Redesigning a minibinder against a NIPSNAP domain

The surface this binder covers is a long loop with hydrophobic side chains and exposed backbone, beside a helix bearing positive charges. It belongs to a NIPSNAP domain-containing protein from a Euryarchaeota archaeon.

The target sequence is: MDKDRKERRVTLTDAFRMRRSGVNMLYMTSFNVKEGRVREFQTWIKNNEDVMQKSAPRGWTYRGTYGYVLGFGRYGGAQLWECNKYGDFDAWREHSDPGWTRIAEEFDGFLSEQPGESVLLREMGDVKVIEAKKPKK

The starting binder, with 75 residues and three helices, is: MPRPPTPAERRRQQRAFRRIRREIRESRAFTGADEEILAIYEEEFRKAAGDAAKRARILSMMDNLLGLLEDRAAQ

Modelled complex:
Amino acid sequence: MDKDRKERRVTLTDAFRMRRSGVNMLYMTSFNVKEGRVREFQTWIKNNEDVMQKSAPRGWTYRGTYGYVLGFGRYGGAQLWECNKYGDFDAWREHSDPGWTRIAEEFDGFLSEQPGESVLLREMGDVKVIEAKKPKK
Amino acid sequence: MPRPPTPAERRRQQRAFRRIRREIRESRAFTGADEEILAIYEEEFRKAAGDAAKRARILSMMDNLLGLLEDRAAQ
């Protein structure tokens, strides 16, 4: 290999040791808020995100709750979670926490009768989120 | 199978549309880019006249833009 490219050989053992099995999956739940309650819902989210984060099932990381500003499909909002493996869904299903139960009940109370949707997304690329820097110079 | 709005529902949604649009335009954080988004909402709301659920989603999107503008104005 050309040394100017700074390439070095790695053994398969080194690759496994360095290889992350932590390629995160995103669990996205899409929903609609009851007509007229979107601003109340936004306030509720701001007041309760701390509990969502702290009371989450084992293996799950809260990423945020989002309202569509543009997007004319079936949904007006989405909530994003990270997990690492399919087994984490057992923890979600089995999770028993009073804070989590309260959050789930109150969240459901904001939802319209239209059905939501849940999807599990795999990251296809390797680019990580990078904190933006405003001035370039 | 879109469900058309009832007459009362139609009037309520139309009033909400006009109110939220006005609040967006009156925000001190409002920009020309937001005017382009409003034009999209107007066209989609008009096209959705036979679909009460879609009109509700458009109103929800407008509320989200308003919330975004309020957050910007508070900074």
């Amino acid at each position: 290999m050309d040394k100017d490219r700074k390439e070095r050989r790695v053994t398969l053992t080194d690759a496994f040791r360095m290889r992350r099995s932590g390629v995160n999956m995103l669990y996205m739940t899409s929903f609609n808020v009851k007509e007229g309650r979107v601003r109340e819902f936004q306030t509720w989210i701001k007041n309760n995100e701390d509990v969502m984060q702290k009371s989450a099932p084992r293996g799950w990381t809260y990423r945020g709750t989002y309202g569509y500003v543009l997007g004319f499909g079936r949904y007006g909002g989405a909530q994003l979670w990270e997990c690492n493996k399919y087994g984490d869904f057992d923890a979600w299903r089995e999770h028993s926490d009073p804070g989590w139960t309260r959050i789930a009940e109150e969240f459901d109370g904001f939802l319209s009768e239209q059905p939501g949707e849940s999807v599990l997304l795999r990251e296809m690329g390797d680019v990580k989120v990078i904190e933006a820097k405003k001035p370039k110079k | 199978m879109p469900r058309p709005p009832t007459p009362a529902e139609r009037r309520r949604q139309q009033r909400a549309f006009r109110r939220i649009r006005r609040e967006i335009r009156e925000s001190r954080a409002f920009t020309g880019a937001d005017e382009e988004i409003l034009a999209i909402y107007e066209e989609e709301f008009r096209k959705a006249a036979g679909d009460a659920a879609k009109r509700a989603r458009i109103l929800s999107m407008m509320d989200n833009l308003l919330g975004l503008l309020e957050d910007r104005a508070a900074q």

All structures and outcomes here are computed rather than measured, with each effect drawn from a comparison of predicted interfaces. Each mutant is built on the running best, initially the starting binder, and its replacements carry forward only if it ranks better.

1. Problem: Binder R57, on helix 3, lies against target N32, R74 and Y75 and hydrogen-bonds to the backbone of G73. What does R57Q do? Solution: The mutant ranks worse. Glutamine touches only target R74, bonding to its backbone, while binder K54 takes over the bond to G73. The shorter side chain probably cannot span as much of the loop.

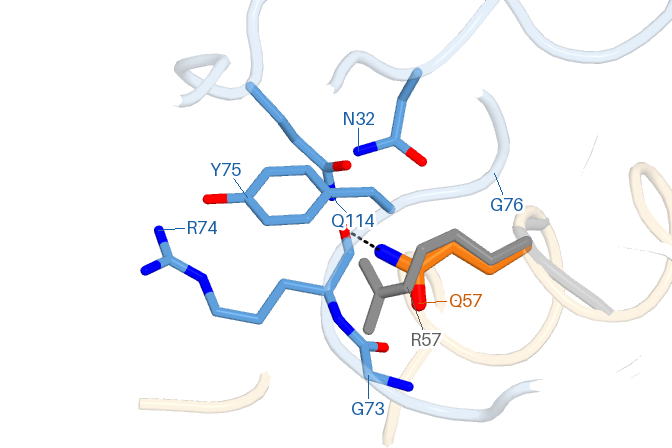
R57Q, with the old side chain in gray, the new one in orange, and target N32, G73, R74 and Y75 in blue. The close-ups each come from a single predicted structure, whose polar contacts are dashed; some don't hold up in repeat predictions, and the text doesn't count them.

2. Problem: Binder R12, on helix 1, forms a salt bridge with target E35, and binder E44, on helix 2, rests on target F72. How do R12K and E44L fare together? Solution: They rank worse. The binder's placement becomes uncertain, so the contacts offer no explanation.

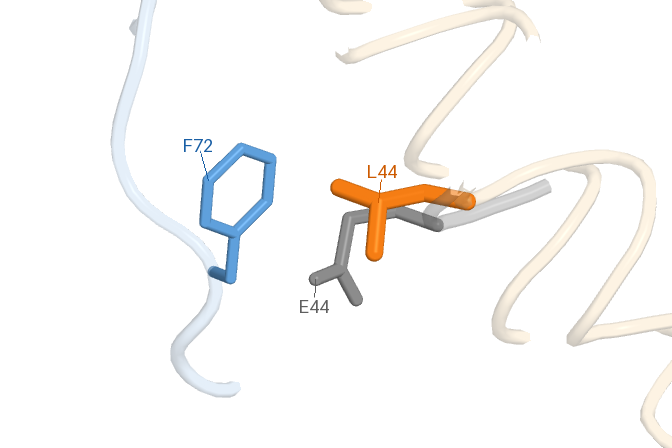
E44L beside target F72.

3. Problem: Binder M61, on helix 3, touches the target loop from Y68 through F72. What follows from M61N? Solution: It ranks better and becomes the running best. Asparagine stays against target Y68 and V69 and hydrogen-bonds to the backbone of G71, while binder Y41 gains contact with target F72. The small amide likely satisfies a backbone group that methionine can only cover.

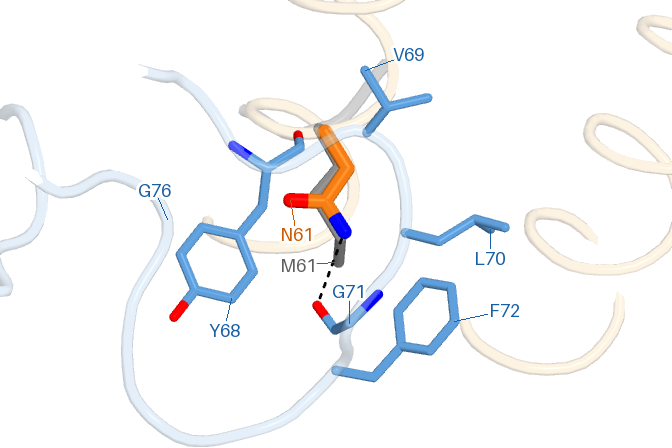
M61N at the target loop from Y68 to F72.

4. Problem: On helix 2, binder A39 has no steady partner, and Y41 touches target F72 and bonds to the backbone of target V69. On helix 3, E70 forms a salt bridge with target R39. What comes of A39R, Y41V and E70D? Solution: The mutant ranks better, and all three carry forward. V41 keeps the F72 contact, D70 keeps the bridge, and the new arginine has no steady partner. Binder R57 adds a hydrogen bond to target Q114, and binder N61 now touches F72 and bonds to the V69 backbone. A smaller residue at 41 may let helix 3 settle against the loop, though no replacement is isolated.

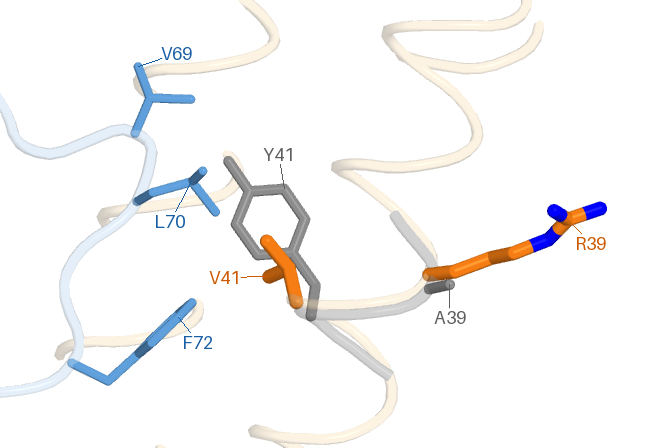
Y41V and A39R, with target V69, L70 and F72.

5. Problem: Binder K54, on helix 3, only grazes target F72. How does K54I compare? Solution: It ranks far worse. Isoleucine finds no lasting contact, and binder R57 lets go of target N32 and Q114 while bonding to the F72 backbone. The cost may be indirect, arising from this shift in R57.

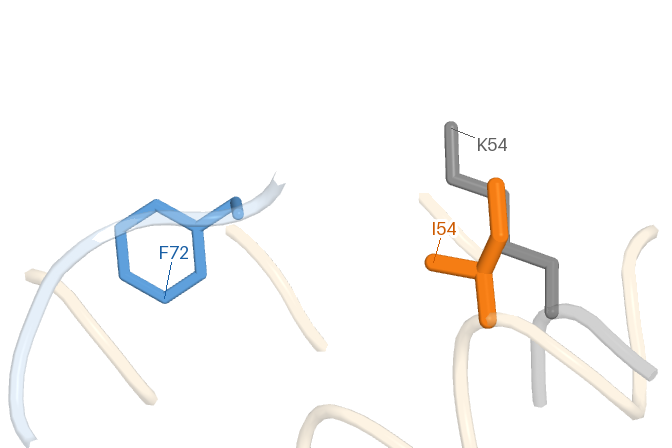
K54I near target F72.

6. Problem: Binder I37 touches target L70, binder N61 bonds to the target loop's backbone, and binder D63 lies against target V38 and R39, its own backbone bonding to target Q42. What happens with I37R, N61T and D63Q? Solution: Together they rank far worse, and no reliable pose emerges. A charge beside L70 or the loss of the amide at 61 could be responsible, but the effects cannot be separated.

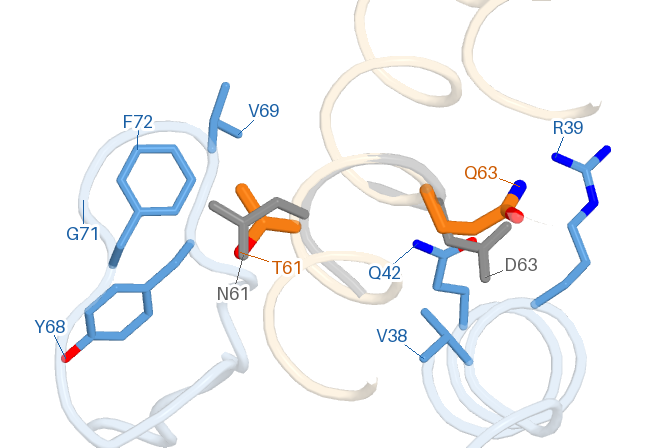
N61T and D63Q, with target V38, R39, Q42, V69 and G71.

7. Problem: Binder V41 touches target F72, while binder M62 has no regular contact with the target. Where do V41F and M62A leave the design? Solution: It ranks worse. Phenylalanine reaches target V69 as well as F72, but binder I37 loses target L70, and binder D63 and N64 lose their hydrogen bonds to target Q42. The ring may nudge the binder out of place, although M62A could also contribute.

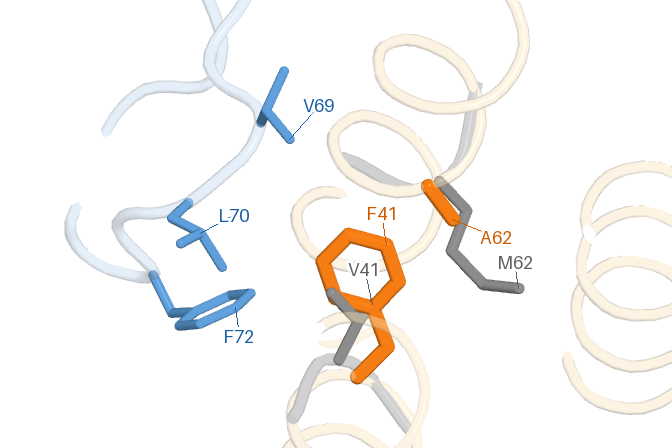
V41F and M62A, with target V69, L70 and F72.

8. Problem: Binder N64, on helix 3, sits against target G67 and Y68, hydrogen-bonding to the Y68 backbone and to target Q42. What is the effect of N64D? Solution: This mutant ranks far worse and cannot be placed with confidence. Aspartate has nearly the same shape, but its charged side chain cannot donate a hydrogen bond. The site probably needs a neutral donor.

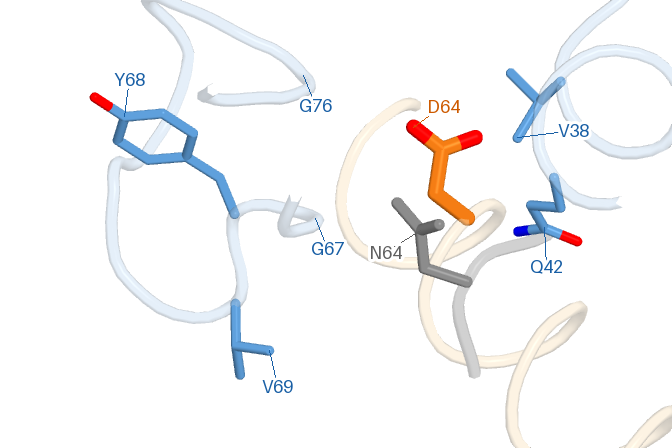
N64D among target Q42, G67 and Y68.

9. Problem: Binder N61 bonds to the backbone of target V69 and G71, binder D63 meets target V38, R39 and Q42, and binder G67 just brushes Q42. How do N61Q, D63E and G67D turn out? Solution: They rank far worse, leaving the arrangement of the complex in doubt. Longer side chains at 61 and 63 may overshoot their partners despite unchanged chemistry, and the added charge at 67 is another possible cause.

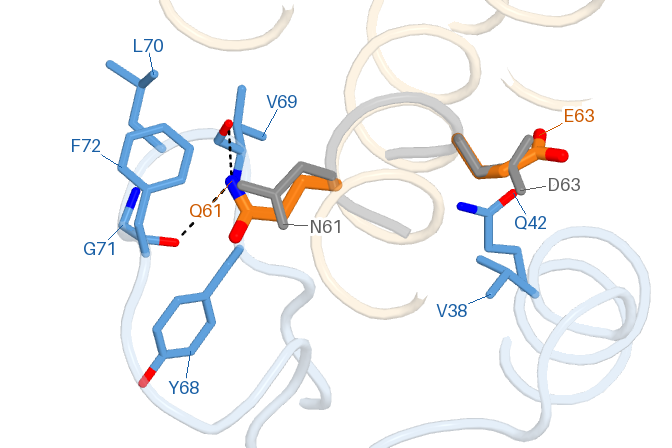
N61Q and D63E, with target V38, Q42 and Y68 to F72.

10. Problem: Neither binder E9, on helix 1, nor A53, on helix 3, has a steady target contact in the running best. What do E9H and A53D bring? Solution: The pair ranks better, giving a new running best. H9 touches and hydrogen-bonds to target E35, and D53 meets target Q114. Binder R12 loses its bridge to E35, and binder N61 its contact with target F72. Trading an acid near E35 for a hydrogen-bond partner plausibly helps, but the credit may belong to either replacement.

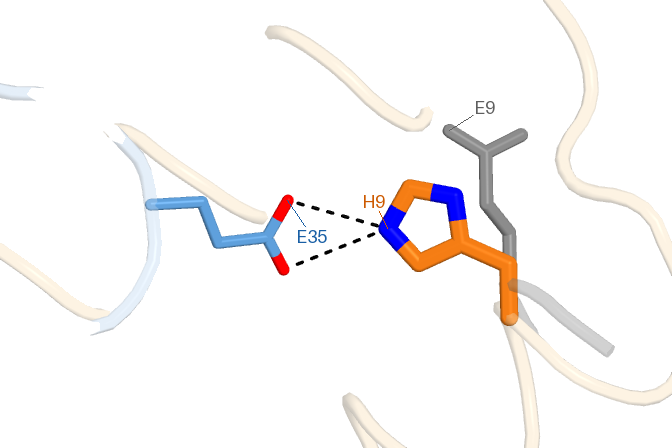
E9H beside target E35.

11. Problem: Binder E44 rests on target F72, binder N61 bonds to the target loop, and binder D71 forms a salt bridge with target K46. What results from E44W, N61V and D71E? Solution: The design ranks far worse and has no dependable pose. Valine cannot make asparagine's side-chain hydrogen bonds, which is one plausible cause among the three changes.

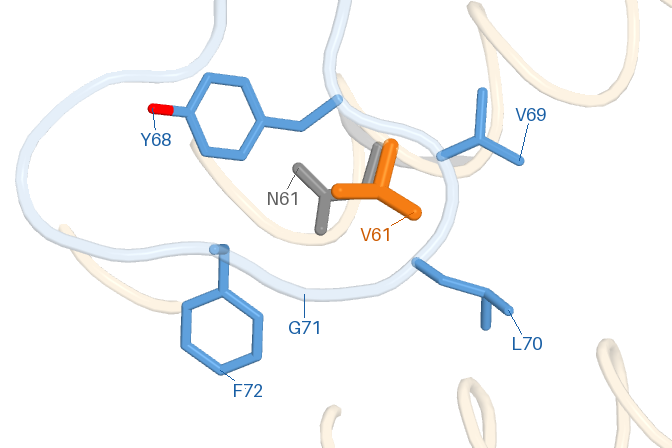
N61V at target residues Y68 to F72.

12. Problem: Binder Q13 hydrogen-bonds to target E35, binder E44 touches target F72, and binder R57 spans target N32, G73, R74, Y75 and Q114. How does a mutant with Q13N, E44M and R57Y rank? Solution: Far worse, and its position on the target is unresolved. A rigid ring probably cannot reproduce arginine's reach and bonding, though the other replacements may matter too.

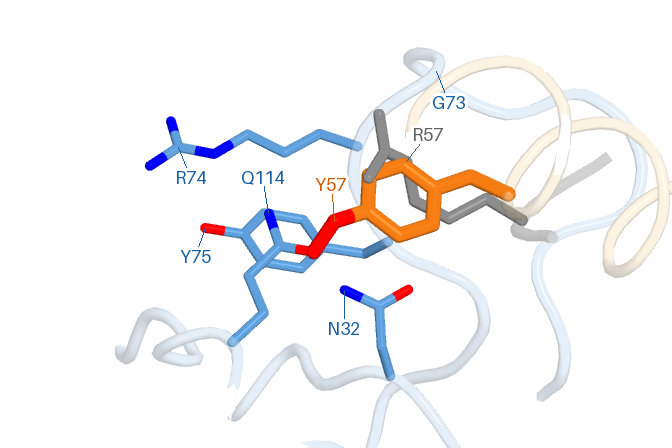
R57Y among target N32, G73, R74, Y75 and Q114.

13. Problem: Binder H9 bonds to target E35, while binder D34, on helix 2, has no stable target contact. What changes with H9Q and D34S? Solution: The result ranks worse. Q9 only skims E35, S34 finds no partner, and the bridge from binder D71 to target K46 disappears. The lost bond to E35 is a likely factor, but the contacts do not explain why the bridge goes.

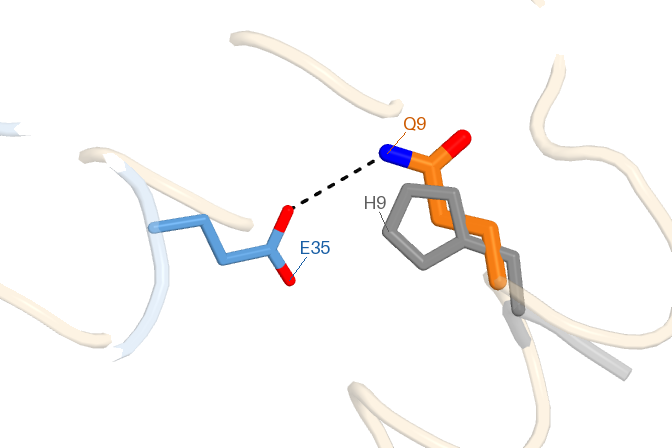
H9Q beside target E35.

14. Problem: Binder I40, on helix 2, nestles against target L70 and F72. What does I40Y do? Solution: It ranks far worse. Tyrosine touches the same residues, so the contacts alone do not account for this. Its bulk or its hydroxyl may suit this hydrophobic patch poorly.

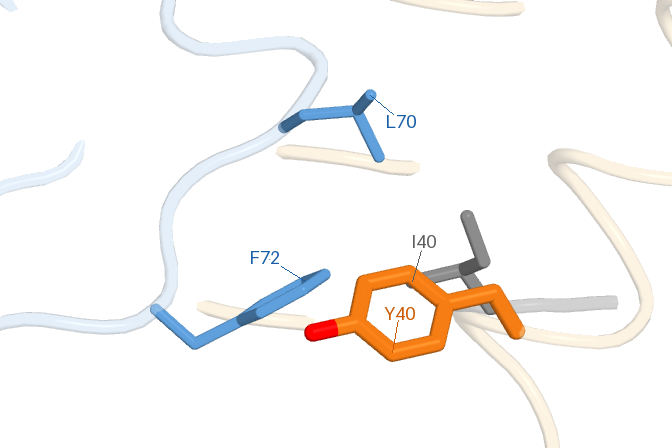
I40Y with target L70 and F72.

15. Problem: Binder R57 bonds to target G73 and Q114, binder I58 lightly touches target F72, and binder D63 lies against target V38 and R39. How do R57S, I58R and D63M fare? Solution: The combination ranks far worse, with no trustworthy placement. Serine is probably too short to stand in for R57, but its share of the effect is unknown.

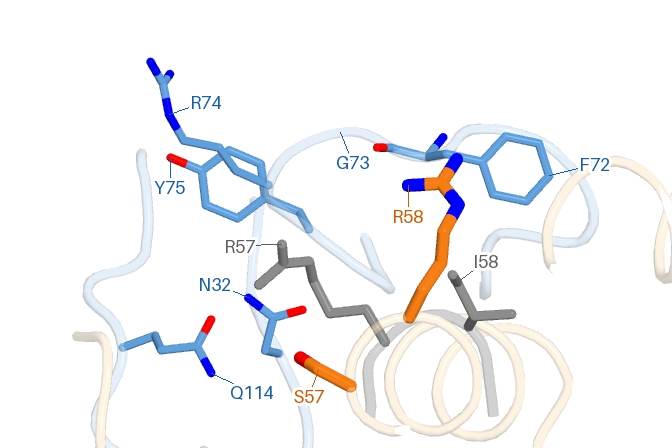
R57S and I58R laid onto the earlier design's pose, with target N32, F72 to Y75 and Q114.

16. Problem: Binder G67, on helix 3, makes only glancing contact with target Q42. What comes of G67Q? Solution: The ranking is about the same, so the running best keeps glycine. Glutamine settles against Q42, and binder K54 against target F72. There seems to be room for a side chain here, but little reward for filling it.

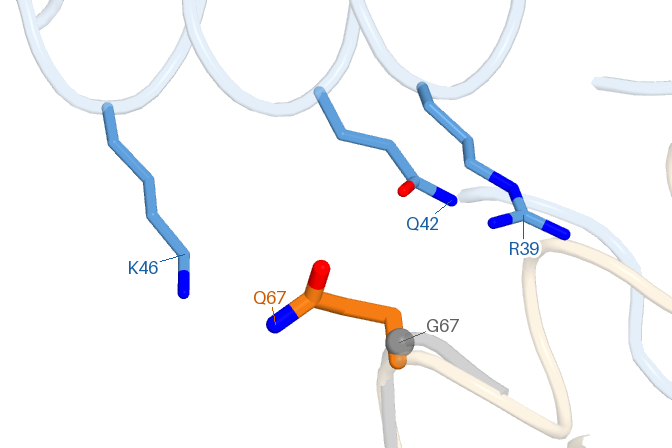
Binder G67Q near target R39, Q42 and K46.

17. Problem: Binder Q13 bonds to target E35, binder I40 touches target L70 and F72, and binder N61 bonds to the target loop's backbone. What follows from Q13K, I40L and N61W? Solution: The mutant ranks far worse, and no clear pose is predicted. Tryptophan may be too large for the space at 61, although the accompanying replacements prevent a firm conclusion.

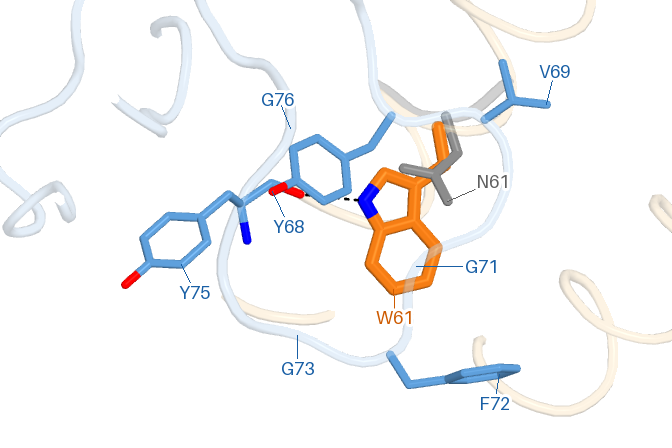
N61W with target Y68, V69, G71 and F72.

18. Problem: Binder E44 leans on target F72, and binder L65, on helix 3, on target V69. How do E44V and L65Y compare with the running best? Solution: They rank far worse. Both positions keep their partners, and binder R57 gains contact with target G73 and Q114 while binder N61 bonds to the backbone of target Y68. However, binder I37 and I40 lose target L70, and R57 loses target R74. The larger tyrosine may lever helix 2 away from L70, but E44V cannot be ruled out.

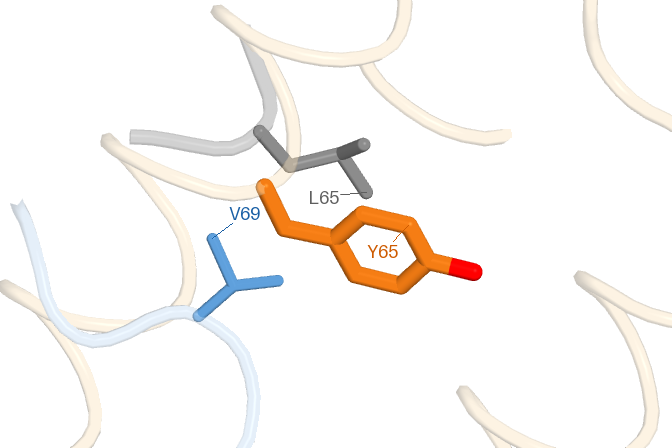
L65Y beside target V69.

The best design overall is mutant 10, which carries E9H, A39R, Y41V, A53D, M61N and E70D. It ranks far better than the starting binder, and its interface is predicted with confidence.

Its sequence is: MPRPPTPAHRRRQQRAFRRIRREIRESRAFTGADEEILRIVEEEFRKAAGDADKRARILSNMDNLLGLLDDRAAQ

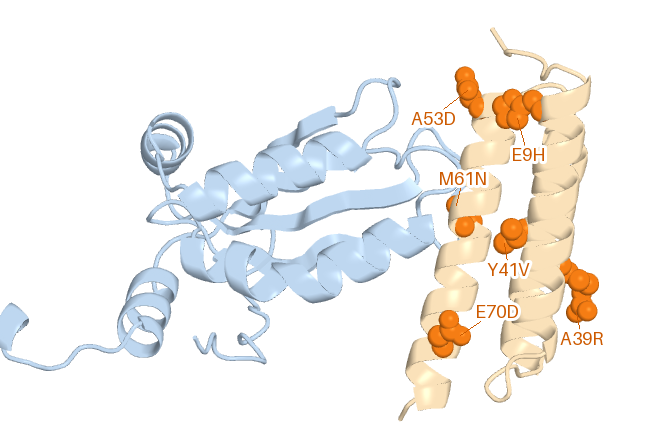
The whole final complex, with the target in pale blue, the binder in pale orange and the side chains that differ from the start as orange spheres.

Against this target, the predictions favor a binder whose helix 3 hydrogen-bonds to the loop's exposed backbone. That means small neutral amides at binder positions 61 and 64 and a long arginine at 57, each preference supported by a single replacement. Around them, modest aliphatic side chains at binder I37, I40, V41 and L65 cover target V69, L70 and F72, with binder E44 also resting on F72.

At the edges, the favored design sets the acids D70 and D71 against target R39 and K46, and lays D63 along the same target helix. Binder H9 and Q13 offer hydrogen bonds to target E35, and binder D53 meets target Q114. These preferences are less certain, because those positions change only in combinations.

The predictions argue against aspartate at binder position 64, tyrosine at 40, glutamine at 57 and isoleucine at 54, where lysine is preferred despite scarcely touching the target. More tentatively, they discourage aromatic rings at 41 and 65 and departures from E44 or N61. Extra contact alone is not enough to improve the ranking, and the favored side chains are those that leave both the backbone hydrogen bonds and the cover over target L70 intact.